The target was an archaeal DUF4258 domain-containing protein, possibly a single domain of it, with this sequence: MEIIYDSHASGRLAERADQLGISIDDALGRVKETLLLGNVSKSKRSRRNLVYCKYFHDNTSFFVVCKRRGRRILIKTVIIKEGRE

Its site combined a hydrophobic patch (Leu35, Leu36, Val40, Leu50, Tyr52 and Ile73) with basic side chains (Lys32, Lys42, Arg68 and Arg71) and the N-terminal segment.

The starting design was a helical minibinder of 70 residues: NEEEFEELMIKLLVILEFLKENSNDKEFVEYLEEKLDEIEKAGPSAIKFLIEVLKKAMEKFPKVMEALSQ

Helix 1 of the binder supplied most contacts. All structures and outcomes here were computed, and none was confirmed by experiment.

The first mutant combined E7V, M9F and V14T in helix 1. Glu7 had rested against target Val40 and Leu50, Met9 against Arg68, and Val14 against Leu35. Built from the starting design, it was predicted to be much the weaker binder and was dropped. It could not be placed reliably on the target, so no contacts explained the loss.

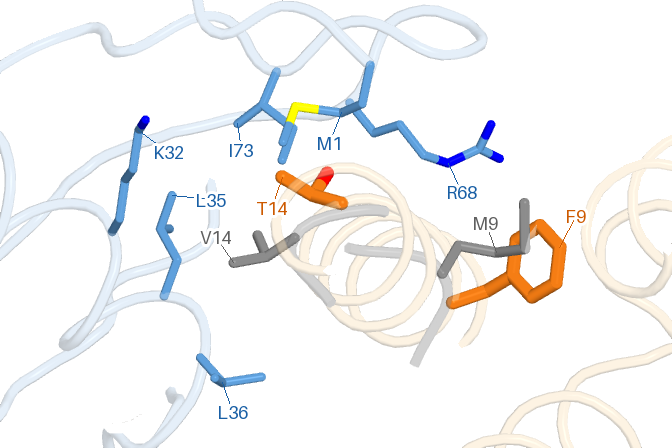
V14T and M9F overlaid on the earlier pose near target Leu35 and Arg68, with old side chains gray, new ones orange and target residues blue. Dashes in these pictures mark polar contacts in a single prediction; the text counts only contacts that most of the models share.

Next, E3F was paired with M9F. Glu3, near the start of helix 1, had formed a salt bridge with target Lys42, while Met9 met Arg68. In the starting design, the pair seemed highly unfavorable to predicted binding and was discarded. No dependable pose emerged. Both mutants so far shared M9F, but neither isolated it.

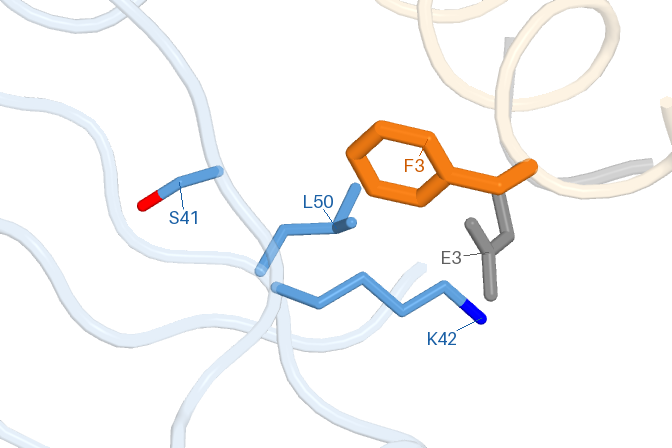
E3F beside target Ser41, Lys42 and Leu50.

M9E and V14M again changed the side chains touching target Arg68 and Leu35. Modelling estimated that they sharply diminished binding, so the starting design stayed. A glutamate near an arginine might have formed a salt bridge, but the binding geometry was too uncertain to show one or explain the result.

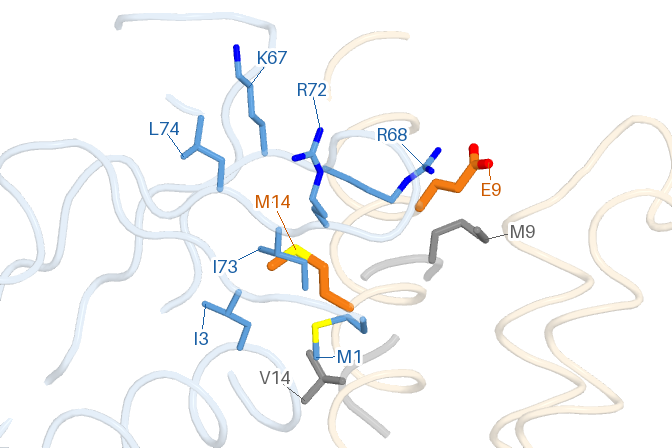
V14M and M9E overlaid on the earlier pose near target Ile3, Arg68 and Ile73.

E7V and I10V in helix 1 came with L36A in helix 2. Glu7 had touched target Val40 and Leu50, Ile10 had met Tyr52, Arg68 and Ile73, and binder Leu36 had leaned on Arg71. Predicted binding strength was higher than for the starting design, making this the best design so far. Val7 kept target Val40, Val10 kept Tyr52 and Ile73, and Ala36 had no consistent partner. Removing a charge from a hydrophobic surface may have helped, though no mutation could be credited alone.

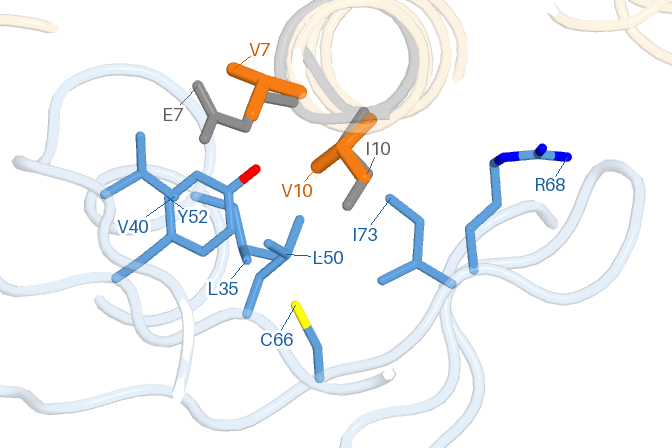
I10V and E7V near target Val40, Leu50, Tyr52 and Ile73.

E3Y and L13Y put tyrosines into helix 1, where Glu3 had paired with target Lys42 and Leu13 had sat among Glu2, Arg68, Arg71 and Ile73. The mutant was classed as lowering predicted affinity and was set aside. Tyr3 lay against target Lys42 and Leu50. Tyr13 gained Met1 but lost Glu2 and Ile73, and binder Leu16 and Glu17 also left Glu2. The ring at position 13 may have been too bulky.

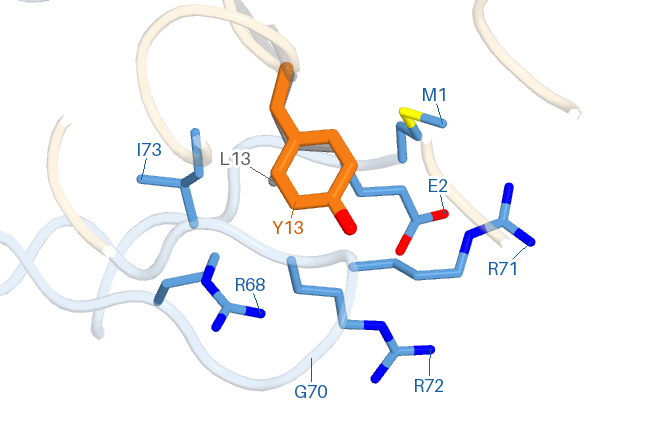
L13Y among target Met1, Glu2, Arg68, Arg71 and Ile73.

V10I and L16F enlarged two helix 1 residues: Val10, which touched target Tyr52 and Ile73, and Leu16, which touched Glu2. Built from the best design so far, the mutant was predicted to bind about as strongly and was not kept. Ile10 regained target Arg68, while Phe16 only grazed Glu2 and Arg71. The effects may have been small or may have cancelled.

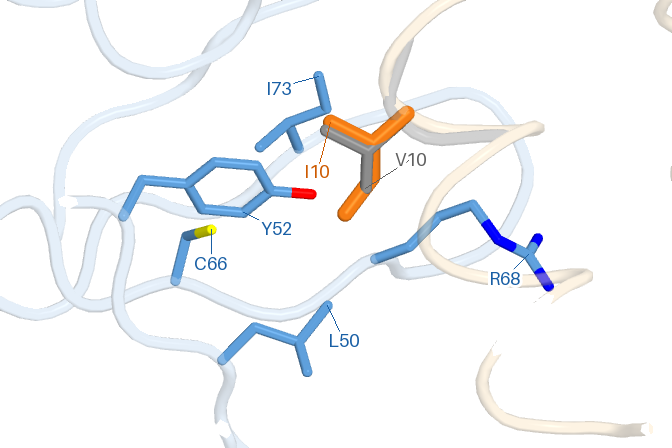
V10I beside target Tyr52, Arg68 and Ile73.

M9F was then combined with E33N and E40Y in helix 2. Met9 had contacted target Arg68, binder Glu33 had sat near the similarly charged Glu2, and Glu40 had lain against Gly70 and Arg71. The set appeared strongly unfavorable to modelled binding and was dropped. Phe9 and Tyr40 kept the same partners, and Asn33 hydrogen-bonded to target Arg71, so the contacts did not explain the fall. Removing two acids near an arginine was one possible cost.

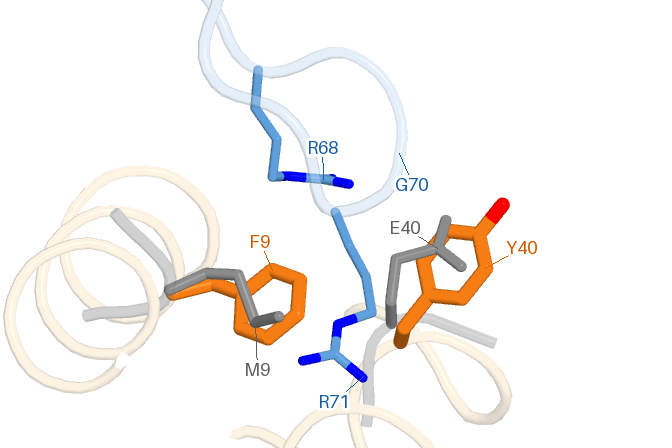
E40Y and M9F near target Arg68, Gly70 and Arg71.

E3F and E17D followed in helix 1. Glu3 had bridged to target Lys42, while Glu17 had touched Ile3 and hydrogen-bonded to the backbone of Glu2, close to its negative charge. The pair was estimated to boost binding and was carried forward. Phe3 spread across target Val40, Ser41, Lys42 and Leu50. Asp17 gave up the backbone bond but formed a salt bridge with Lys32. Broader hydrophobic coverage, the new charge pair or both could have been responsible.

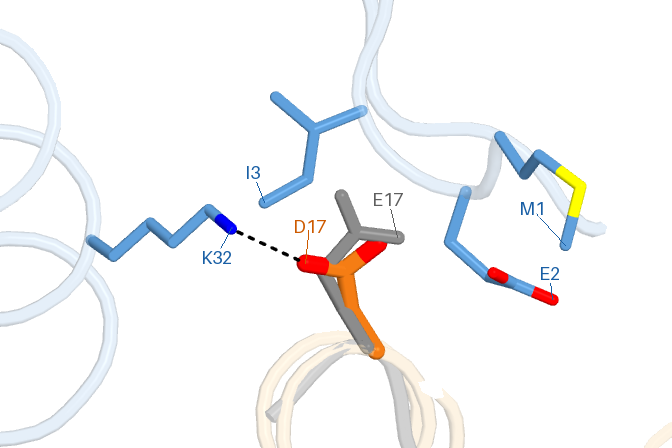
E17D beside target Glu2, Ile3 and Lys32.

E6Y and D17R replaced the helix 1 acids that formed salt bridges with target Arg68 and Lys32, respectively. Asp17 also lay near target Glu2. Computed binding strength was far lower than for the best design so far, which was retained. No trustworthy pose resulted, but removing both bridges and bringing a positive charge toward Lys32 offered a plausible cause.

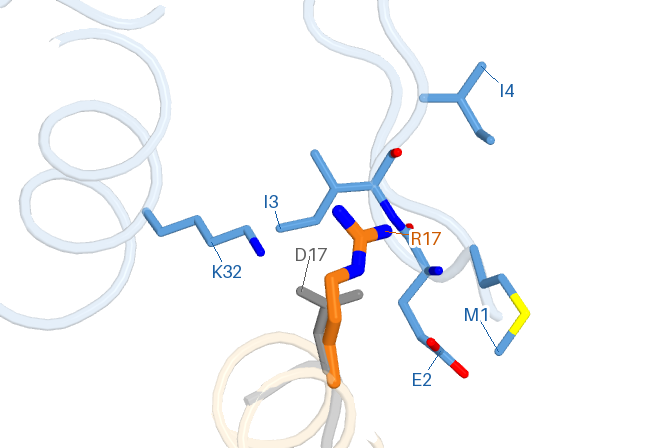
D17R overlaid on the earlier pose near target Glu2, Ile3 and Lys32.

M9F returned with F61L in helix 3. Met9 had rested on target Arg68, and Phe61 on target Leu36. This mutant was rated as roughly preserving predicted affinity and was not adopted. Both new residues kept those partners, while contacts elsewhere were gained and lost. Phe9 thus seemed tolerable here, which cautioned against blaming it alone for the earlier losses.

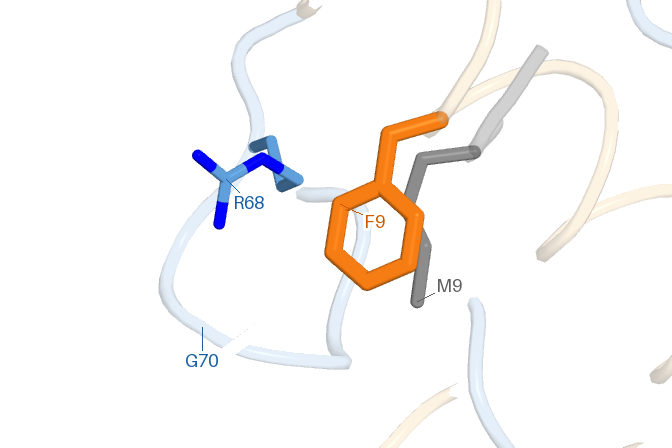
M9F beside target Arg68 and Gly70.

V10I was next paired with V14T. Val10 had touched target Tyr52 and Ile73, and Val14 target Leu35 and Leu36. Made from the best design so far, the mutant was the stronger binder in prediction and took its place. Ile10 added target Arg68, and Thr14 contacted Lys32 and Leu35. Threonine, shaped like valine but polar, may have suited this boundary between charged and hydrophobic surface. V10I had brought no net gain alongside L16F, so its share remained unclear.

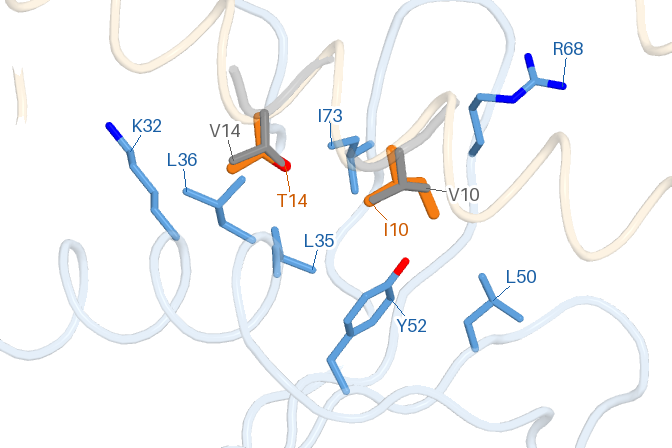
V10I and V14T near target Lys32, Leu35, Tyr52 and Arg68.

F5K and E6Q altered neighbors in helix 1. Phe5 had only brushed target Arg68, whereas Glu6 formed a salt bridge with it. Placed in the best design so far, they seemed very unfavorable to computed binding and were discarded. The pose was uncertain, but losing an acid and adding a lysine near Arg68 probably spoiled the charge match. Both mutants lacking Glu6 had now fared badly.

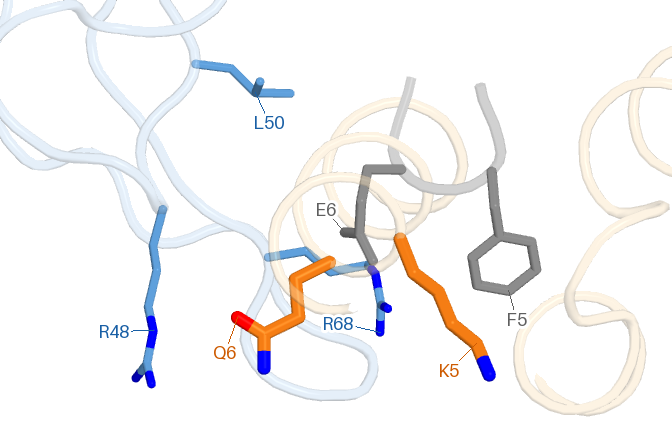
E6Q and F5K near target Arg48, Leu50 and Arg68.

L13W, E33W and E40L changed residues around target Arg71. Leu13 had also touched target Glu2, Arg68 and Ile73, binder Glu33 now had a salt bridge to Arg71, and Glu40 also met Gly70. The mutations were estimated to diminish binding greatly and were not kept. With no reliable pose, crowding at position 13 and the loss of helix 2 acids were only inferences, though both matched earlier mutants.

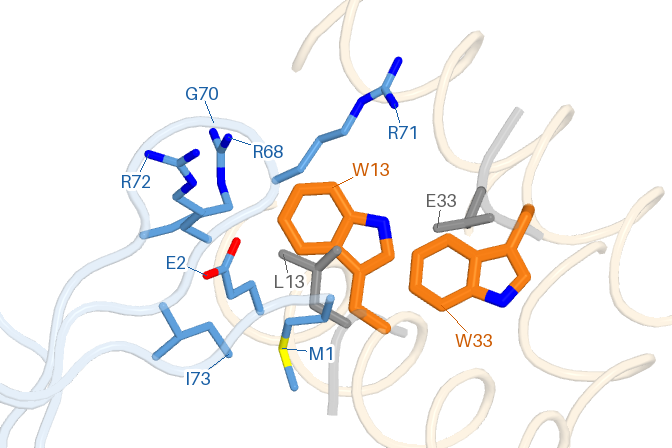
L13W and E33W near target Glu2, Arg68, Arg71 and Ile73.

F18I in helix 1 and K63E in helix 3 replaced residues that by then had no persistent target contact. Expected binding strength was higher than for the best design so far, and both were carried forward. Ile18 reached target Lys32, while Glu63 stayed out of contact. Binder Asp17 gained a hydrogen bond to the backbone of target Ile3, and Met65 and Leu68 met target Leu37 and Lys32, respectively. The smaller residue at 18 may have let the helices settle closer, or the added negative charge may have suited the basic site.

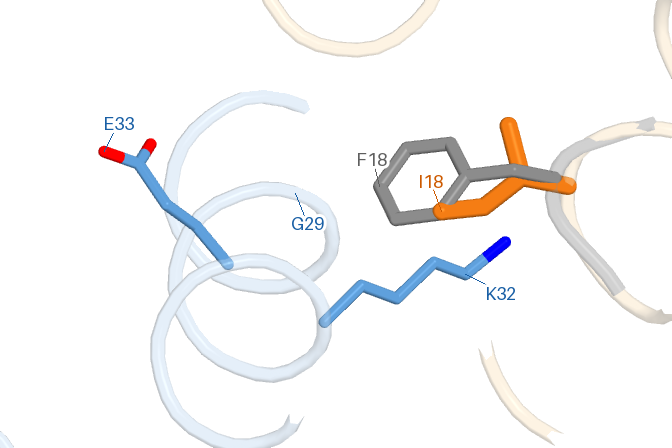
F18I beside target Gly29, Lys32 and Glu33.

E21G and L68E came next. Glu21 in helix 1 had formed a salt bridge with target Lys32, and Leu68 in helix 3 had rested against target Lys32 and Glu33. The prediction marked this mutant as affinity-lowering, and it was dropped. Neither new residue held a lasting contact, suggesting that the bridge, the packing or both had mattered. Glycine may also have loosened the helix.

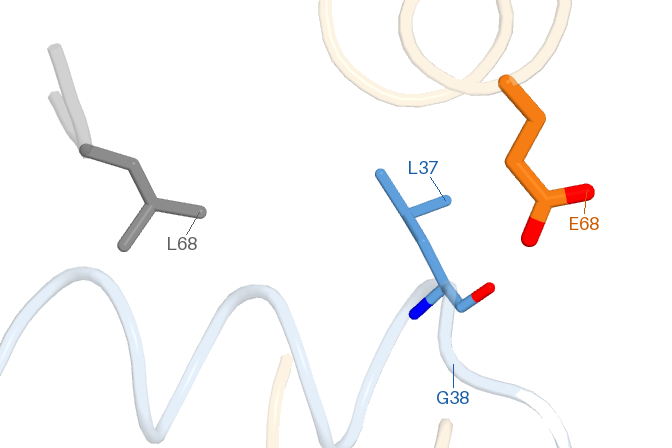
L68E near target Leu37 and Gly38, with the old binder overlaid on the new pose.

K11R and D17I in helix 1 were combined with F61N in helix 3. Lys11 had skimmed target Leu36, Phe61 had skimmed Leu36 and Leu37, and Asp17 had bonded to Lys32 and the backbone of Glu2 and Ile3. The mutant was modelled as a weaker binder than the best design so far and was set aside. Arg11 hydrogen-bonded to the target backbone at Leu35, Leu36 and Gly38, Ile17 only lay against the N-terminal residues, and Asn61 had no regular partner. Binder Lys20 also lost its salt bridge to target Glu2. The losses around position 17 may have outweighed the new bonds.

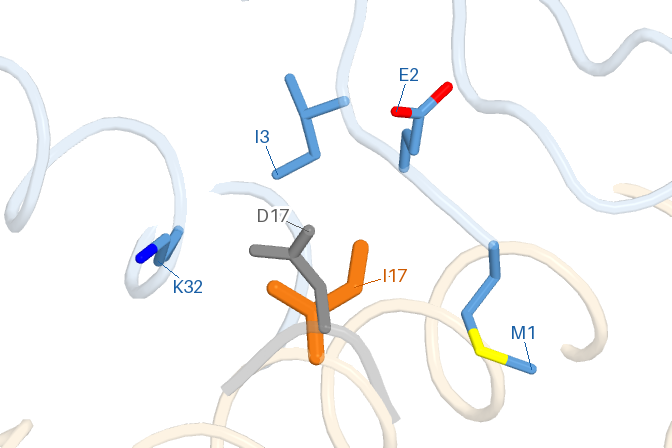
D17I among target Met1, Glu2, Ile3 and Lys32.

The overall best design carried E3F, E7V, V14T, E17D, F18I, L36A and K63E, with position 10 back at isoleucine. It had a confidently modelled interface and was predicted to bind far better than the start.

Its sequence was: NEFEFEVLMIKLLTILDILKENSNDKEFVEYLEEKADEIEKAGPSAIKFLIEVLKKAMEKFPEVMEALSQ

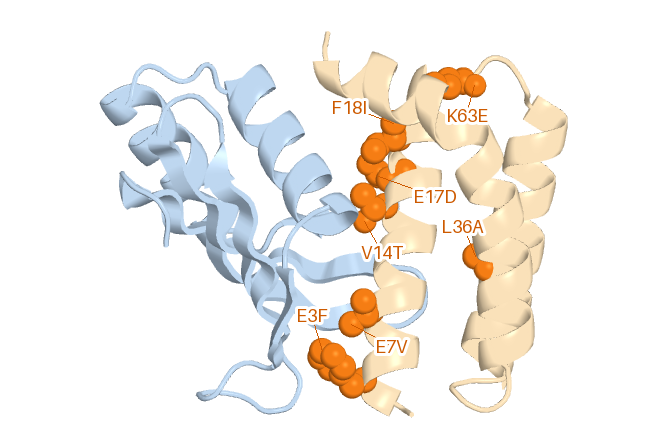
The final complex, with the target pale blue, the binder pale orange and side chains differing from the start as orange spheres.

Although no mutation was tested alone, the predictions favored a helix with a hydrophobic face edged by acids. That face placed an aromatic Phe3 over target Val40 and Leu50, a small Val7 on Val40, aliphatic Ile10 and Leu13 around Ile73, and compact Thr14 and Ile18 near Lys32. The favored acids were Glu6 for target Arg68, Asp17 and Glu21 for Lys32, and binder Glu33, Asp37 and Glu40 around the Arg71 loop, with Asp17 also holding the target's N-terminal backbone. Helix 3 added hydrophobic support through Met65 and Leu68. The predictions disfavored mutants that put large aromatics at position 13 or removed the acids at 6, 17, 21, 33 and 40, even when new contacts appeared in exchange.